Tuning an antibody Fv against ARHGAP6

This site on human Rho GTPase-activating protein 6 (ARHGAP6) posed an awkward chemical problem. It mixed lysines, arginines, glutamates and serines across helices and loops, so a binder had to compensate polar groups for the water they lost on burial.

The target sequence: LSLNPIYRQVPRLVDSCCQHLEKHGLQTVGIFRVGSSKKRVRQLREEFDRGIDVSLEEEHSVHDVAALLKEFLRDMPDPLLTRELYTAFINTLLLEPEEQLGTLQLLIYLLPPCNCDTLHRLLQFLSIVARHADDNISKDGQEVTGNKMTSLNLATIFGPNLLHKQKSSDKEFSVQSSARAEESTAIIAVVQKMIENYEALF

The starting Fv: VH: EVQLVQSGAEVKKPGESLKISCKGSGYSFTNYWIGWVRQMPGKGLEWMGIIYPGDSYTRYSPSFQGQVTISADKSISTAYLQWSSLKASDTAMYYCARTPYDEYDSYWFDYWGQGTLVTVSS VL: QSVLTQPPSVSGAPGQRVTISCTGSSSNIGEGYDVHWYQQLPGTAPKLLIYGNSNRPSGVPDRFSGSKSGTSASLAITGLQSEDEADYYCQSYDDSLSAYVFGGGTKLTVL

The predicted pose of the binder on its target:
Amino acid sequence: LSLNPIYRQVPRLVDSCCQHLEKHGLQTVGIFRVGSSKKRVRQLREEFDRGIDVSLEEEHSVHDVAALLKEFLRDMPDPLLTRELYTAFINTLLLEPEEQLGTLQLLIYLLPPCNCDTLHRLLQFLSIVARHADDNISKDGQEVTGNKMTSLNLATIFGPNLLHKQKSSDKEFSVQSSARAEESTAIIAVVQKMIENYEALF
Amino acid sequence: EVQLVQSGAEVKKPGESLKISCKGSGYSFTNYWIGWVRQMPGKGLEWMGIIYPGDSYTRYSPSFQGQVTISADKSISTAYLQWSSLKASDTAMYYCARTPYDEYDSYWFDYWGQGTLVTVSS
Amino acid sequence: QSVLTQPPSVSGAPGQRVTISCTGSSSNIGEGYDVHWYQQLPGTAPKLLIYGNSNRPSGVPDRFSGSKSGTSASLAITGLQSEDEADYYCQSYDDSLSAYVFGGGTKLTVL
């Protein structure tokens, strides 16, 4: 059951993108790693920013919606996991393995309530994407191509956007996604652990 | 200085296997894509596929899916293009090239290897 | 089969202006994807010439310029010089193929 925004403090943009991708993007090979139309993504972002009740439909490209979600998270003034907790999140990897999940639960509890709710929605969604990564056989014997996006792949993409020390540049010709991907392996490992253990963290 | 250095030219017979390499230096190897591009004698450029060495995610052009294997060993900053059974039609120049990645637009290949000539003949 | 169409050849005299077209479709350039250009001098690897439709990397002379409109892009070379004799390729991304695509290439001859 997807929670109504009235029940949780999740930005409409985030919830709408997750819903659209859960419905249309779970079998899309390379979702989040395929280029999108900058023009269309900008248009959608402007509609959400104006408070228009945007309805994401089948005609909206899953790749544009994926890019919109990534852009929103990247452009937050403070990253979703917050600059304040950066060191604490990274240092969970230094703990004994049996202590790591409990510490992540505590750190998540320390987030502002809206950040916690948004993280909950996002990790729920990313865990679903990861579960559809592998090829499988449908109930009627048909081969179903998986999306090829493992939890590691998703953490590699989302990690730098969720947890970093510096505010991202929004310059027009930026290789900022590549520069953010140069952040430590630790950021990616933390986010991967969160995706893989979503149920235990909430 | 960013460099992509490819392994040397190869002369092979049909049916043989081959693995050619592309070693990156002067940048964070795991944080940039490596693409492979074929150029048949006297012909244009064809994108074969791409790998992100940081997490080994690979993707192939439809024309090359199932024809080659792209891989990387990030511990030695090296990407590979591999055939299990060469054909005479695989005779070509093969380039590796680096590309950054962003959330919006198409990607450009900003640095290229020198190329590896593969000749497949009996 | 090239998804992006380029003329097979163009020519010009030293000092003149030439243009090289790159024609795509609604699934690539027409979707709003950027066009990039590469120069391949004889016997060498391709080199990035223009990225993001119109940006020049460091070291590329300003007599090279790029533009994009609708489903097509264009590379312009002014003040043509003998060292400009090369093959030129456009490149973009195609939604329907989920793939990088190159043009068929254009051989520039300096007369």

All structures and binding changes here were computed, and none was confirmed by experiment. Numbering is sequential along each chain, not an antibody scheme.

Trial 1 changed heavy-chain serine 106 to tyrosine. So, this variant versus the starting design: it was predicted to bind more weakly. Neither residue held a steady contact, but the pose shifted and heavy-chain Glu103 lost its backbone hydrogen bond to target Ser36. The ring may have disturbed the loop indirectly.

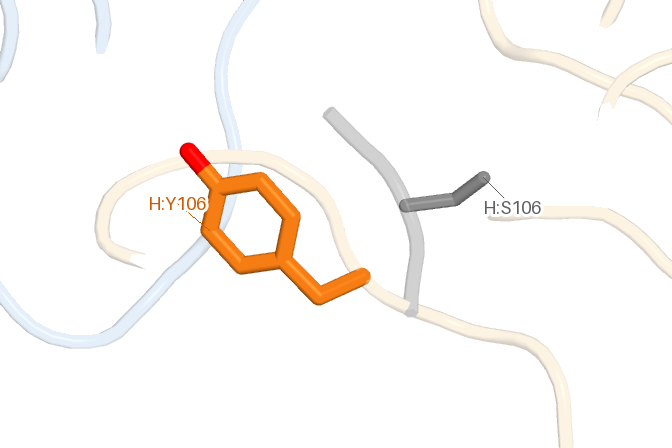
Heavy-chain serine 106 to tyrosine is shown with the old side chain gray and the new one orange, with no target residue (otherwise blue) near enough to draw. Only one of the repeated predictions is pictured each time, with dashes for its possible hydrogen bonds; only those that persist from model to model count as bonds in the text.

Trial 2 changed heavy-chain aspartate 55 to phenylalanine and glutamate 103 to tryptophan. In this variant, the predicted interaction was roughly preserved. Salt bridges to target Arg33 and Arg74 gave way to aromatic packing against those arginines in a different pose, perhaps an even trade. Neither mutation was kept.

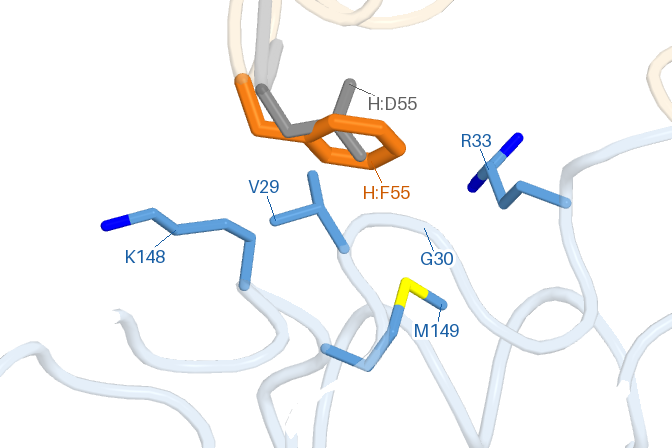
Heavy-chain aspartate 55 to phenylalanine is shown near target Arg33 and Met149, with the old binder overlaid on the new pose.

Trial 3 changed heavy-chain aspartate 105 to serine and light-chain glutamate 31 to alanine. The pair was about neutral for predicted binding and was dropped. Heavy-chain 105 only grazed the target either way, and light-chain 31 bonded to target Arg40 through its backbone, which needed no glutamate.

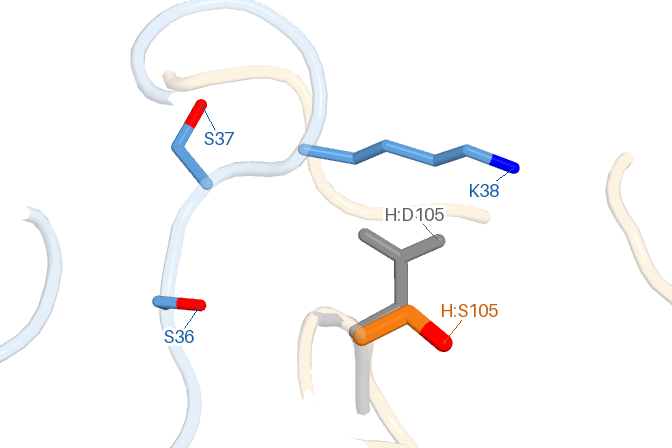
Heavy-chain aspartate 105 to serine is shown beside target Ser36, Ser37 and Lys38.

Trial 4 changed heavy-chain asparagine 31 to leucine and tyrosine 101 to leucine, plus light-chain tyrosine 33 to histidine. If I had to sum up the prediction in a word, it'd be neutral. Heavy-chain Leu31 met target Ala181 and the histidine met target Ser37, but heavy-chain 101 lost its hydrogen bond to target Lys70. Gains and losses may have cancelled, and the start remained the running best.

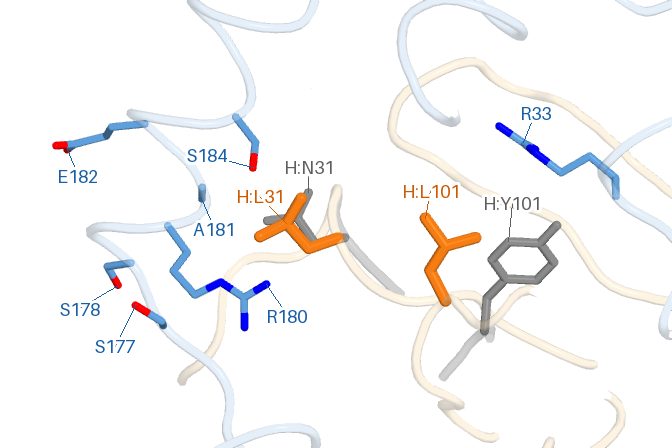
Heavy-chain asparagine 31 to leucine and tyrosine 101 to leucine are shown with target Ser178 and Ala181.

Trial 5 changed heavy-chain asparagine 31 to tyrosine. Relative to the running best, it probably bound worse in the model. The ring reached target Thr156, Glu182 and Ile188, where asparagine had only brushed the surface. Losses elsewhere, including the hydrogen bond from heavy-chain Tyr104 to target Arg74, may have outweighed that.

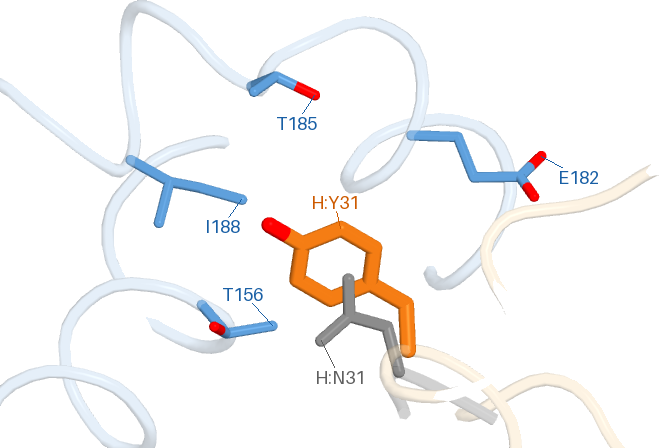
Heavy-chain asparagine 31 to tyrosine is shown near target Thr156, Glu182 and Ile188, with the old binder overlaid on the new pose.

Trial 6 changed heavy-chain tyrosine 104 to tryptophan and aspartate 105 to serine, plus light-chain glutamate 31 to alanine and aspartate 95 to serine. So, this variant versus the running best: it was predicted to bind slightly tighter, and all four carried forward. Tryptophan still lay against target Lys38, Val41 and Glu71 but lacked tyrosine's hydrogen bonds to Glu71 and Arg74. Heavy-chain Ser105 settled against target Val34, while light-chain 95 stayed out of steady contact. No single mutation could be credited.

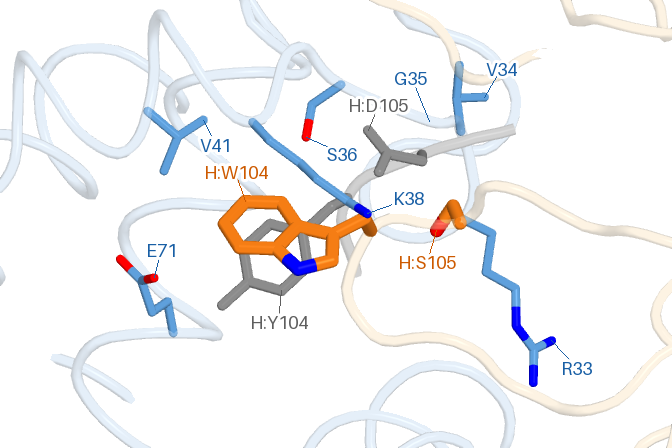
Heavy-chain tyrosine 104 to tryptophan and aspartate 105 to serine are shown with target Val34, Lys38 and Glu71.

Trial 7 changed heavy-chain tryptophan 104 to tyrosine, tryptophan 108 to alanine and tyrosine 111 to isoleucine. In this variant, the modelled interaction was slightly weakened. Tyrosine regained its hydrogen bond to target Glu71, but heavy-chain Asp55 lost one to target Thr156. The other two positions had no lasting target contact, so their rings may have been supporting the loop.

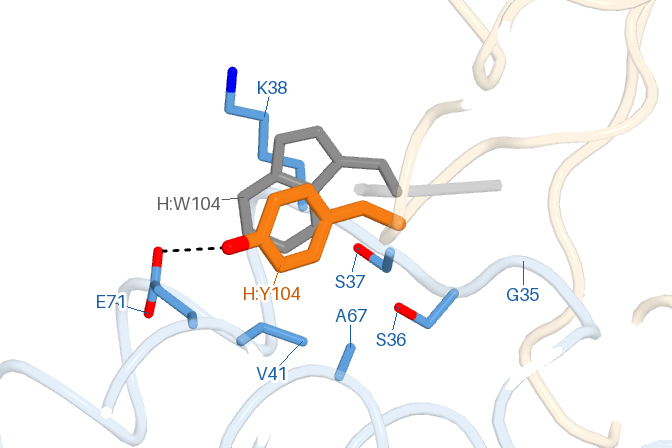
Heavy-chain tryptophan 104 to tyrosine is shown among target Ser36, Lys38, Val41 and Glu71.

Trial 8 changed heavy-chain tryptophan 104 to tyrosine and serine 106 to asparagine. The pair was favorable for predicted binding and was kept. Tyrosine again bonded to target Glu71, and asparagine's longer amide reached the backbone of target Ser36, which serine had not. Heavy-chain Glu103 also gained a backbone hydrogen bond to target Lys70. Satisfying these polar groups plausibly helped.

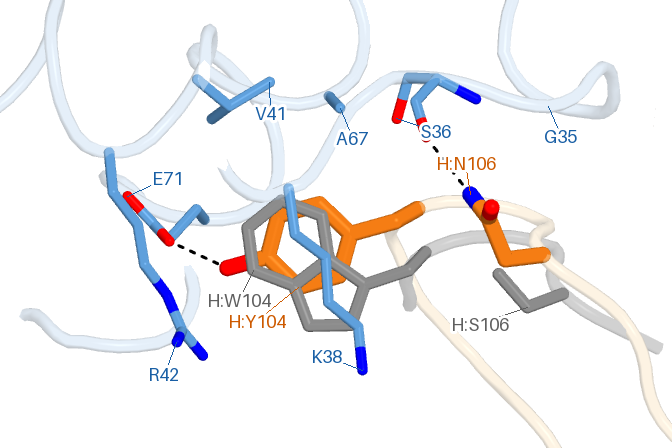
Heavy-chain tryptophan 104 to tyrosine and serine 106 to asparagine are shown with target Ser36 and Glu71.

Trial 9 changed heavy-chain serine 105 to glutamate and asparagine 106 to serine. In a word, the prediction was worse, though with some doubt. Glutamate added a salt bridge to target Lys70 and contact with Arg33, while serine gave up the bond to target Ser36. The new charge pair apparently did not cover that loss here.

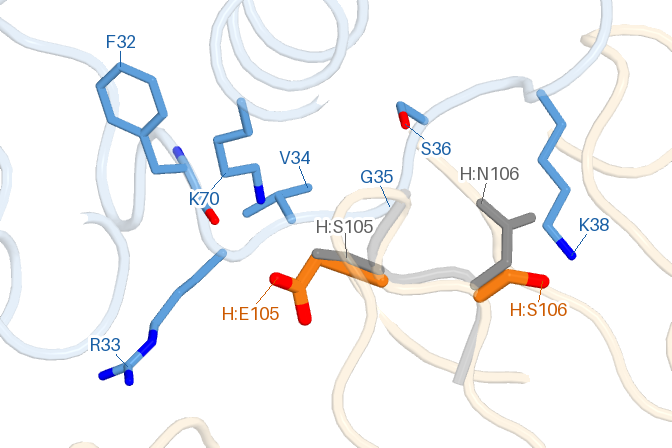
Heavy-chain serine 105 to glutamate and asparagine 106 to serine are shown with target Arg33, Ser36 and Lys70.

Trial 10 changed heavy-chain proline 100 to serine, tyrosine 101 to tryptophan, serine 105 to glutamate and asparagine 106 to serine, plus light-chain serine 95 to aspartate. Relative to the running best, this set was expected to bind better, and it took over. It repeated the previous trade, but heavy-chain 100 and 101, formerly almost idle, now engaged. Ser100 hydrogen-bonded to target Ser178, and Trp101 paired backbones with target Ser177 while resting against Ser178 and Ala181. Removing proline may have freed the loop, although that mutation was not tested alone.

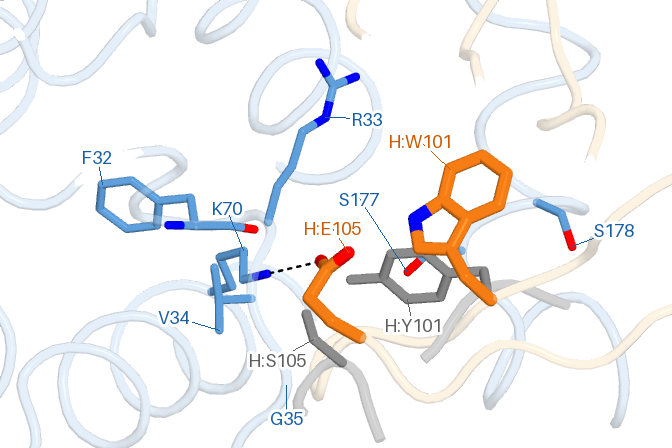
Heavy-chain serine 105 to glutamate and tyrosine 101 to tryptophan are shown with target Lys70, Ser177 and Ser178.

Trial 11 changed heavy-chain asparagine 31 to aspartate and tryptophan 101 to tyrosine. So, this variant versus the running best: predicted binding was slightly weaker. Heavy-chain 101 let go of the target, and heavy-chain 31 and Tyr32 lost their hold on target Glu182, which the new carboxylate may have repelled.

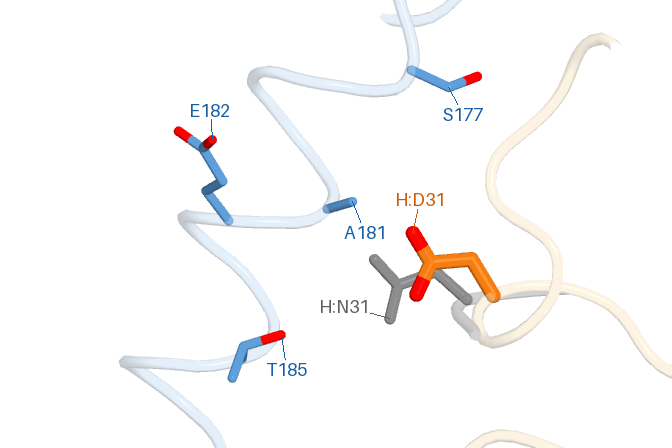
Heavy-chain asparagine 31 to aspartate is shown near target Ala181 and Glu182.

Trial 12 changed heavy-chain tryptophan 101 to tyrosine and serine 106 to leucine, plus light-chain serine 98 to tyrosine. In this variant, the computed interaction was slightly weakened. The leucine found target Gly35 and light-chain Tyr98 found target Val34. That packing seemingly fell short of replacing the hydrogen bonds lost from heavy-chain 101 to target Ser177 and from heavy-chain Tyr32 to target Glu182.

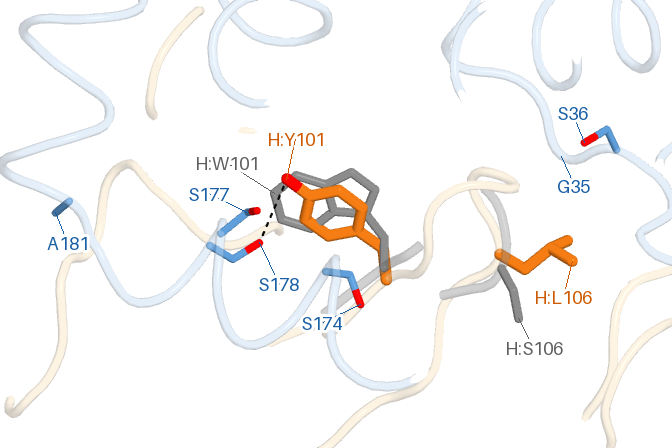
Heavy-chain tryptophan 101 to tyrosine and serine 106 to leucine are shown with target Gly35 and Ser177.

Trial 13 changed heavy-chain serine 56 to aspartate, tryptophan 101 to tyrosine and glutamate 103 to glutamine, plus light-chain serine 98 to tyrosine. The combination was favorable for modelled binding and carried forward. This time heavy-chain Tyr101 kept the backbone pairing with target Ser177, so that bond did not require tryptophan. Glutamine swapped side-chain hydrogen bonds to target Asn161 and Ser177 for bonds to Glu71 and Arg74, and a neutral amide may have suited that opposite-charge pair. Light-chain Tyr98 again touched target Val34, while heavy-chain Asp56 found no steady partner.

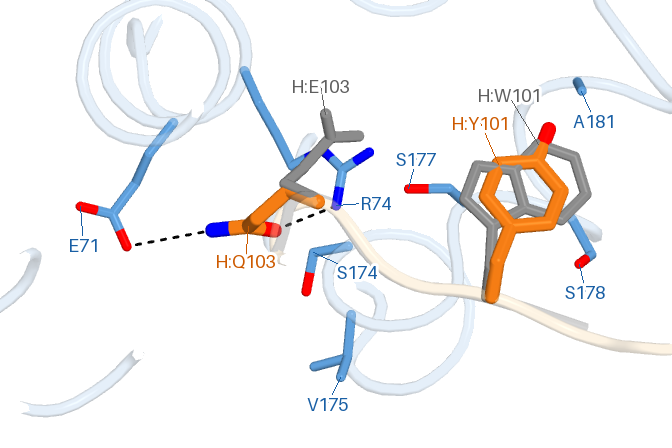
Heavy-chain glutamate 103 to glutamine and tryptophan 101 to tyrosine are shown with target Glu71, Arg74 and Ser177.

Trial 14 changed heavy-chain asparagine 31 to serine, aspartate 56 to serine and glutamine 103 to isoleucine. Summed up in a word, the prediction was better, if only slightly, and all three were kept. Isoleucine lost the amide's hydrogen bonds but retained the backbone ones and leaned on target Lys70 and Arg74, presumably along their hydrocarbon stems. Heavy-chain Ser31 preserved contact with target Ala181 and Glu182, and heavy-chain 56 remained unengaged.

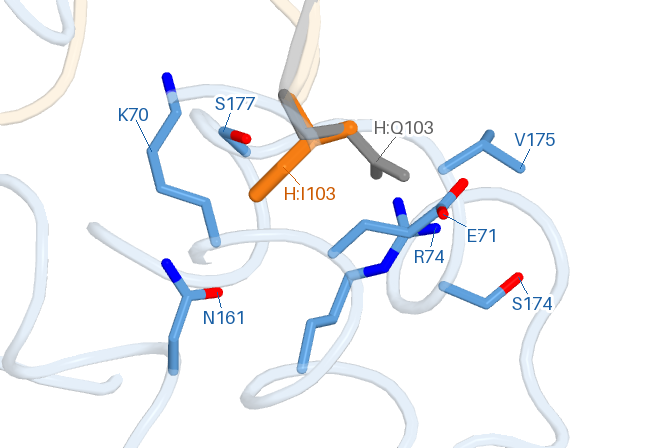
Heavy-chain glutamine 103 to isoleucine is shown with target Lys70, Glu71 and Arg74.

That design was the overall best, predicted to bind far better than the start through a confidently modelled interface. Its net changes were heavy-chain Ser31, Ser100, Ile103 and Glu105, and light-chain Ala31 and Tyr98.

Its sequence: VH: EVQLVQSGAEVKKPGESLKISCKGSGYSFTSYWIGWVRQMPGKGLEWMGIIYPGDSYTRYSPSFQGQVTISADKSISTAYLQWSSLKASDTAMYYCARTSYDIYESYWFDYWGQGTLVTVSS VL: QSVLTQPPSVSGAPGQRVTISCTGSSSNIGAGYDVHWYQQLPGTAPKLLIYGNSNRPSGVPDRFSGSKSGTSASLAITGLQSEDEADYYCQSYDDSLYAYVFGGGTKLTVL

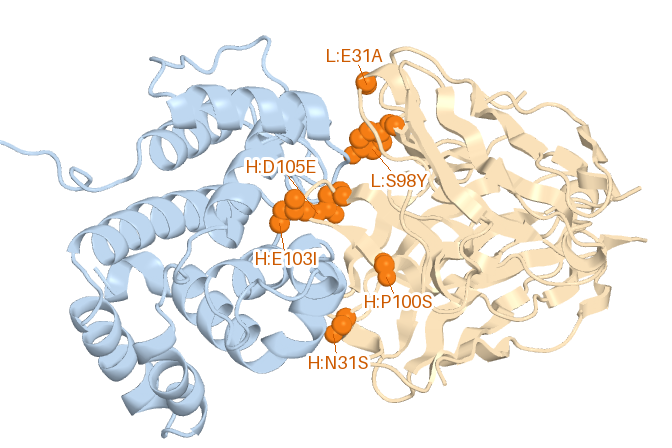
The whole complex is shown with the target pale blue, the binder pale orange and side chains differing from the start as orange spheres.

The predictions favored an interface carried by the third heavy-chain loop, with backbone hydrogen bonds to target Ser36, Lys70 and Ser177. On the heavy chain, that meant an aromatic at 101, an uncharged residue at 103, tyrosine at 104 against target Lys38, Val41 and Glu71, and glutamate at 105 facing target Lys70. All were judged in combinations, and the glutamate advanced only alongside mutations at heavy-chain 100 and 101. Heavy-chain Trp33, Asp55 and Tyr57 surrounded target Arg33 with rings and a countercharge, while heavy-chain Tyr32 held target Glu182. The predictions leaned against variants with tyrosine or aspartate at heavy-chain 31, bulky residues at heavy-chain 106, or the rings removed from heavy-chain 108 and 111.